Researcher: A tyrosine on one strand of the target sits between loops of both antibody chains. The target is a fibronectin type-III domain-containing protein from Burkholderiales, and the binder is an Fv.

Target: MTAFTRSFLLRSVAALIISGSLAACGGGGDVTVVASPAVAPLTLALTRVGPEAVQVDWSDDSYVASFQVVRDGYPLATVTTTSLVDASVLVNETYCYQVQGYDAAGQLVAATSSGCITIIP

Starting design: VH: QVQLQESGAGLVKPSETLSLTCGVAGGSIRGNPWSWIRQPPGKGLEWIGEILVGVGANYNPSLKSRVTISVDTSKSQFSLKLSSVTAADTAVYYCARAGRLRYFFSGFDYWGQGTLVTVSS VL: DIQMTQSPSILSASVGDRVTITCRASQSISNRLAWYQQKPGKAPTLVIYDASTLQSGVPSRFSGTESGTEFTLTISSLQPDDFATYYCQQRYSAPVTFGQGTKLEIK

Predicted starting complex, target first:
Amino acid sequence: MTAFTRSFLLRSVAALIISGSLAACGGGGDVTVVASPAVAPLTLALTRVGPEAVQVDWSDDSYVASFQVVRDGYPLATVTTTSLVDASVLVNETYCYQVQGYDAAGQLVAATSSGCITIIP
Amino acid sequence: QVQLQESGAGLVKPSETLSLTCGVAGGSIRGNPWSWIRQPPGKGLEWIGEILVGVGANYNPSLKSRVTISVDTSKSQFSLKLSSVTAADTAVYYCARAGRLRYFFSGFDYWGQGTLVTVSS
Amino acid sequence: DIQMTQSPSILSASVGDRVTITCRASQSISNRLAWYQQKPGKAPTLVIYDASTLQSGVPSRFSGTESGTEFTLTISSLQPDDFATYYCQQRYSAPVTFGQGTKLEIK
């Protein structure tokens, strides 16, 4: 949690440059602050629910209009719910999921970290 | 050596429903997404949608209101229905296998030979 | 939707030439890009997947590279069999989208 939070904050702040202490002292407006778009963290849970089935659950966000469930970089599904059963997995394979939330304009506004599950027979 | 073959009527009247079936041989219909892709004569490629057994279908938003993709696992077939067709739906229709689920695979590695569907009075 | 813009639309070249076709994505797509070759009357065939990985059975004169949102297909020494139309395609986000195509023709 802490390392993840610091990583997000660094990315968000790195794109935002704002005139700082010199502006507070009346030094002029030449300091630039560059803002990065913030992506809100979501929680992810993976549950083995059958021999070849994984339930993917994630937290909601009020600014998200739709979620894209990504498996190993593959856009598996687009949904408006906070849960998906993936019954397309194979035994003895490892699958890694991330859920990405998009607002009504199509902007990425929320995401989980990547989580992985191995399908043991 | 997966083989895909499209079948269905090559002539469809305006306002009616285009219906195609893709037979999958030499491999399992489970485990991979299966896509329909079309190409108007002399023009580029347009993805219609795909289906993954155990997950469901995804459709191109430009066609979503008129498209249904379904799968019959017992026959090793998946199908396309496109309702309310016009002359703009005249194209060669391909079925294709989307990338492997165990590997990051951005492409379609097997394609049917394509079938021309003409929308005409 | 992610727009894929190919250039050039038509490329005239001679056997033995080194040719380069470019595809630009309207946003970041990671390496989720494929290249296809299509000959008249035939289905497309996969050449490159994941931006730079050569599909099995494709000659080693084909290669793919990426830089940011720009992707390049290169044929190092053009052969007669290589005259075709080439398409790029992203599969990072639905809908899957293709470039408009580049026709590679004999000079």

How is that tyrosine held?

Modeller: Every structure and binding outcome here is a computed prediction, not a measurement. With each chain numbered sequentially, the tyrosine is target Y74. Heavy-chain P33 rests against it, heavy-chain E50 hydrogen-bonds to it, and light-chain R91 does both.

Researcher: What does heavy-chain F104N+F105Y do in CDR-H3?

Modeller: It scores above the start, and both substitutions are kept. Position 104 gives up its packing on target D72 and G73, while Y105 meets D72 where F105 had no steady partner. The pose shifts: heavy-chain R30 gains a salt bridge to target E52, and P33 leaves Y74. Polar side chains may suit this acidic loop, but neither substitution can be credited alone.

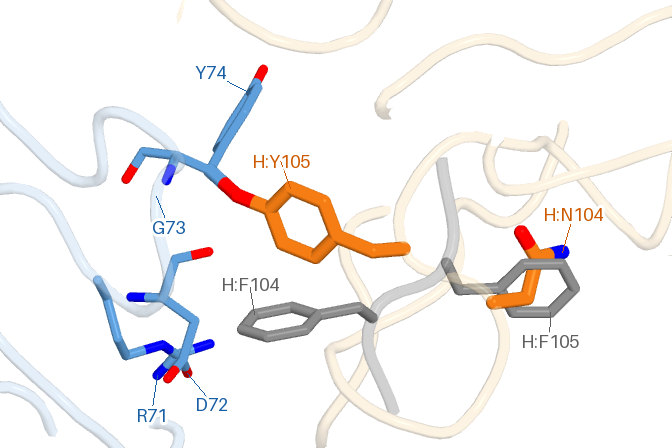
Heavy-chain F104N+F105Y beside target R71, D72, G73 and Y74, with old side chains gray, new ones orange and target residues blue. Throughout, dashed lines are the polar contacts of just the one model drawn; only those that persist from model to model count as bonds in the text.

Researcher: And light-chain R91Y, in CDR-L3?

Modeller: It is predicted to boost binding greatly and is carried forward. Both side chains lie against target Y74, but an aromatic ring probably fits that tyrosine better than a flexible, charged chain. The pose moves again, ending the R30 contacts and returning P33 to Y74. Heavy-chain N58 now hydrogen-bonds to target T78, and the light-chain A94 backbone to target Q68.

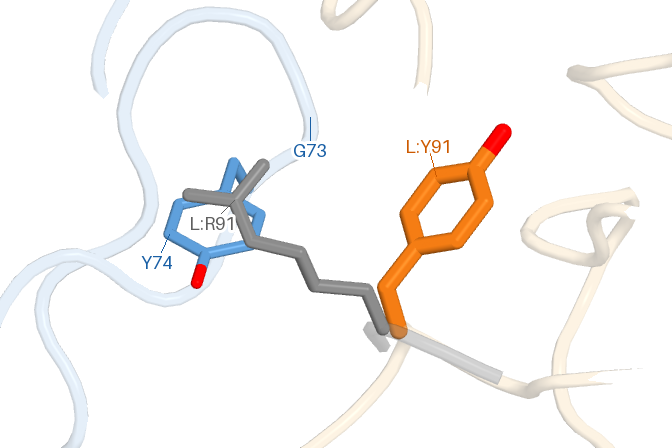
Light-chain R91Y with target G73 and Y74.

Researcher: How does heavy-chain N58F, in CDR-H2, fare?

Modeller: It scores far below the best design so far. The ring packs against target A77 and T78 but cannot make asparagine's hydrogen bond to T78, and heavy-chain E50 loses its packing on Y74. This strand seems to prefer a small polar partner.

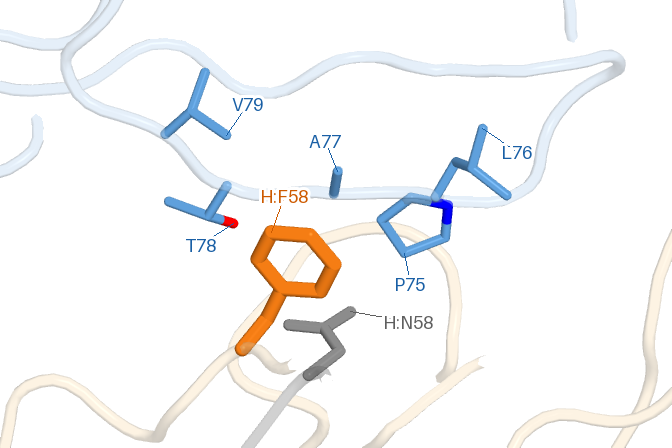
Heavy-chain N58F along target residues P75 to V79.

Researcher: What about heavy-chain N104Y + light-chain Y91K?

Modeller: That pair is expected to hurt badly. Y104 finds no steady partner, where N104 grazed target D72. K91 still lies against Y74, but the pose shifts and N58 loses its bond to T78. This fits a preference for a ring over a positive charge at light-chain 91, though the variant doesn't isolate it.

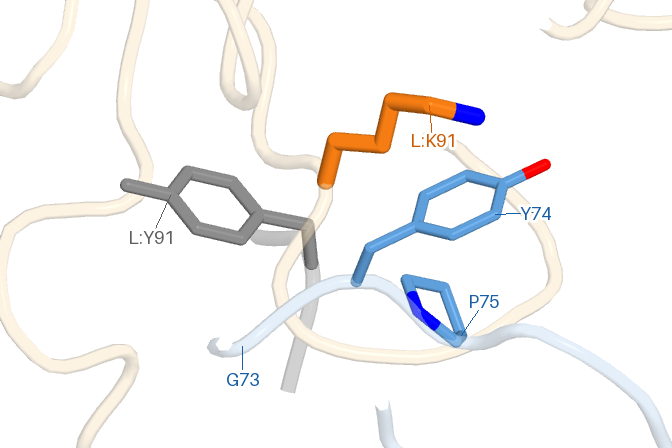
Light-chain Y91K with target G73, Y74 and P75.

Researcher: Heavy-chain R102Y, in CDR-H3?

Modeller: It is predicted to diminish binding. The arginine lightly touches target E93, whereas the tyrosine brushes D72, and the bond from N58 to T78 disappears. Removing a positive charge near a glutamate may be part of the cost.

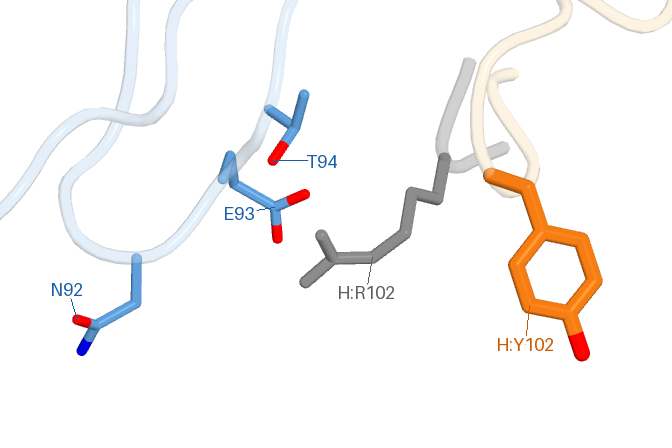
Heavy-chain R102Y near target N92, E93 and T94.

Researcher: What happens with heavy-chain Y103S+N104P, in the same loop?

Modeller: The variant scores below the best design so far. Y103's packing on target T94 and N104's slight contact with D72 both vanish, although R102 settles against E93. Serine may be too short, or proline may constrain the loop; the effects can't be separated.

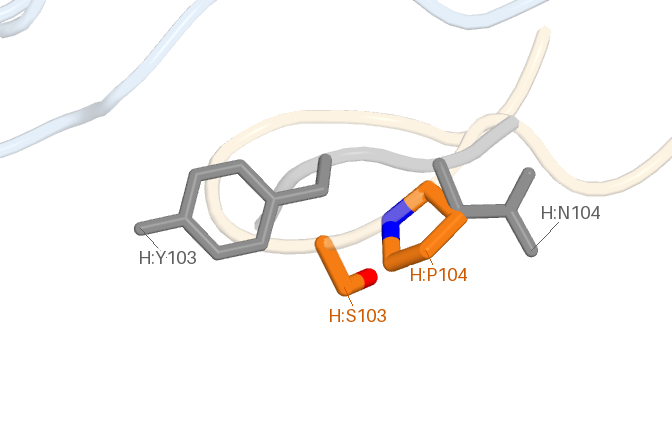
Heavy-chain Y103S+N104P, with no target residue close enough to be drawn.

Researcher: And light-chain R32A, in CDR-L1?

Modeller: It is expected to hurt a great deal. The arginine rests on target G73, while alanine makes no lasting contact. Glycine leaves its backbone accessible, and a long side chain probably helps secure that loop next to Y74.

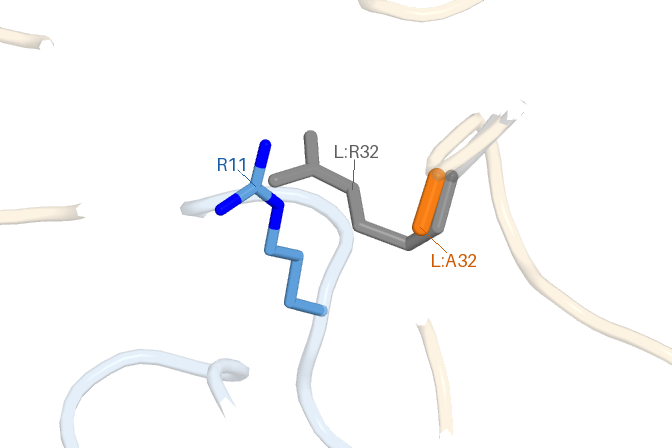
Light-chain R32A, with the old binder laid onto the new pose and target R11 drawn.

Researcher: What does heavy-chain E50L+G54W do in CDR-H2?

Modeller: It scores far below the best design so far. Beforehand, E50 packs against and hydrogen-bonds to target Y74, and G54 shares a backbone hydrogen bond with target A87. The variant can't be placed reliably, so its contacts are unknown. Leucine lacks the polar group and tryptophan adds great bulk; either could be responsible.

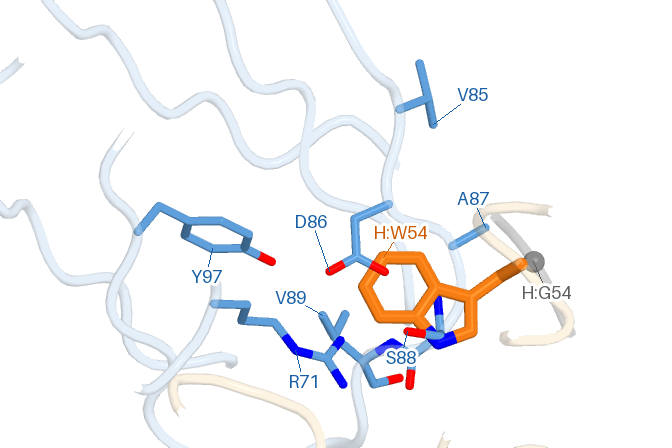
Heavy-chain G54W laid onto the earlier pose, near target D86, A87 and S88.

Researcher: Heavy-chain L52R, between those positions?

Modeller: It is predicted to diminish binding sharply. Leucine nestles against target L76 and S88, and with arginine no dependable pose emerges. A long, charged side chain probably fits poorly against that partly hydrophobic patch, with target R71 nearby.

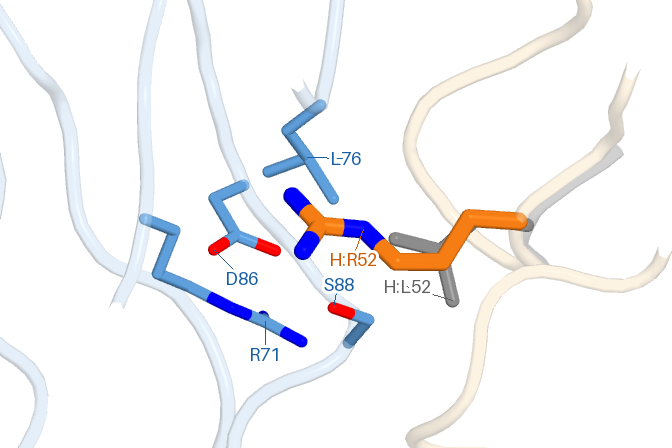
Heavy-chain L52R laid onto the earlier pose, with target R71, L76, D86 and S88.

Researcher: How about light-chain A94I, in CDR-L3?

Modeller: It scores about level with the best design so far, so alanine stays. Both residues touch target P75 and bond to Q68 through their backbone, which may explain the tolerance. Isoleucine also reaches A77, light-chain Y92 gains a backbone bond to Q68, and heavy-chain N58 trades its T78 bond for one to the L76 backbone, with no net benefit.

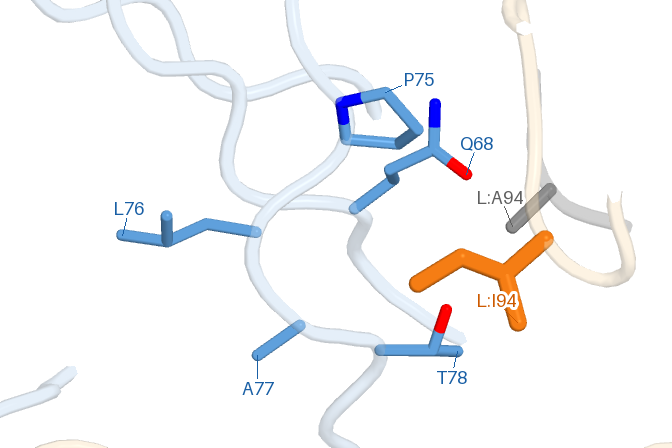
Light-chain A94I with target Q68 and P75 to T78.

Researcher: What does heavy-chain G54Y do alone?

Modeller: It is expected to hurt severely. Glycine's backbone pairs with target A87, whereas the tyrosine variant has no trustworthy pose. Such a close approach may leave no room for a ring, or may require a loop shape that glycine adopts more easily.

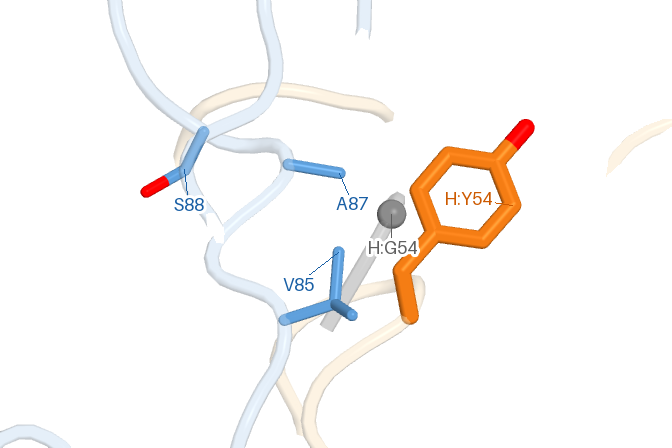
Heavy-chain G54Y with target V85, A87 and S88.

Researcher: And heavy-chain G54L+N58P?

Modeller: This scores far below the best design so far. The original residues hydrogen-bond to target A87 and T78, respectively, and the variant's placement is too uncertain to read. Leucine adds bulk and proline lacks asparagine's amide, consistent with the single substitutions at these positions, but their shares are unknown.

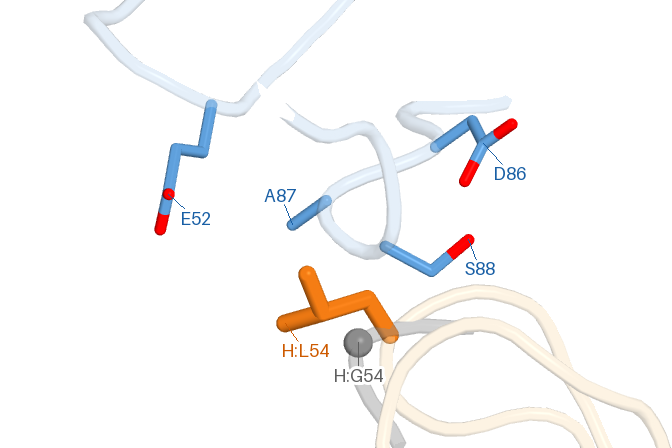
Heavy-chain G54L laid onto the earlier pose, with target E52, D86, A87 and S88.

Researcher: What about light-chain V96L, in CDR-L3?

Modeller: It is predicted to boost binding and is kept. Valine has no steady target contact, while leucine, one carbon larger, just reaches target Y74 and P75. Heavy-chain Y103 also gains packing on D72. Leucine may fill a small gap, though such light contact only partly explains the gain.

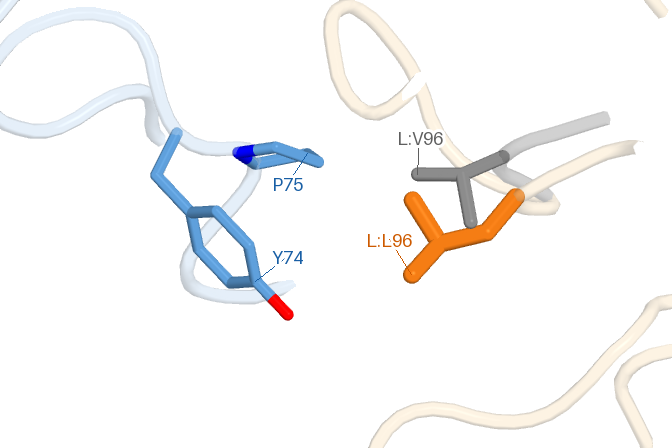
Light-chain V96L with target Y74 and P75.

Researcher: And light-chain Y92R, in that loop?

Modeller: Predicted binding is about unchanged, and tyrosine stays. It skims target P75 and Q100; arginine skims those plus V70, G73 and Q98, while heavy-chain N104 gains a hydrogen bond to the D72 backbone. These glancing contacts apparently add little.

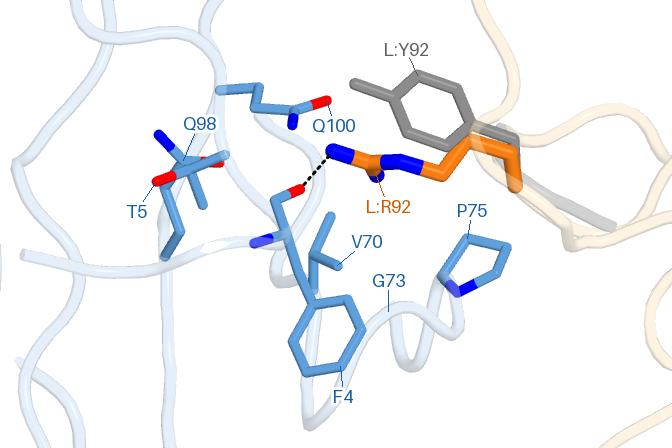
Light-chain Y92R near target V70, G73, P75, Q98 and Q100.

Researcher: Which design is best overall?

Modeller: The one carrying heavy-chain F104N+F105Y and light-chain R91Y+V96L. It scores far above the start, and its interface is predicted with confidence.

Final design: VH: QVQLQESGAGLVKPSETLSLTCGVAGGSIRGNPWSWIRQPPGKGLEWIGEILVGVGANYNPSLKSRVTISVDTSKSQFSLKLSSVTAADTAVYYCARAGRLRYNYSGFDYWGQGTLVTVSS VL: DIQMTQSPSILSASVGDRVTITCRASQSISNRLAWYQQKPGKAPTLVIYDASTLQSGVPSRFSGTESGTEFTLTISSLQPDDFATYYCQQYYSAPLTFGQGTKLEIK

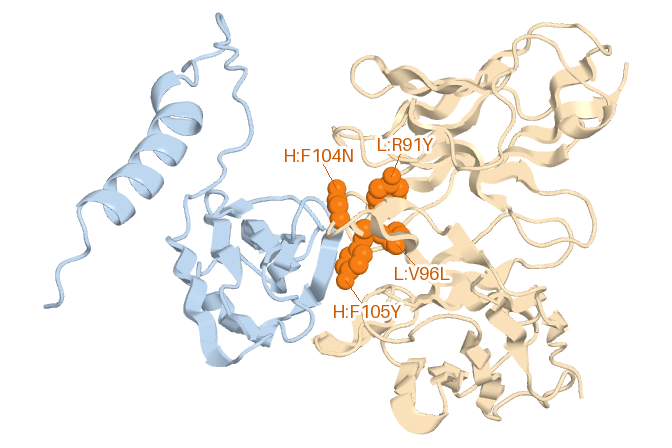
The whole final complex, target pale blue and binder pale orange, with side chains that differ from the start as orange spheres.

Researcher: What does this target want from a binder?

Modeller: The predictions favor enclosing target Y74, with an aromatic ring at light-chain 91, leucine at light-chain 96, packing from heavy-chain P33 and Y105, and a hydrogen bond from heavy-chain E50. Beside it, they favor the reach of light-chain R32 to target G73.

In heavy-chain CDR-H2, they favor hydrophobic L52 against target L76, glycine at 54 pairing with A87, and polar N58 bonding to the strand around T78. In CDR-H3, the preferred design pairs R102 with target E93, lays Y103 against D72 and Y95, and bonds Y105 to R71.

Light-chain 92 and 94 tolerate the substitutions tried. The predictions argue against bulk at heavy-chain 54, arginine at heavy-chain 52, a ring at heavy-chain 58 or 102, a positive charge at light-chain 91, and trimming light-chain R32 to alanine.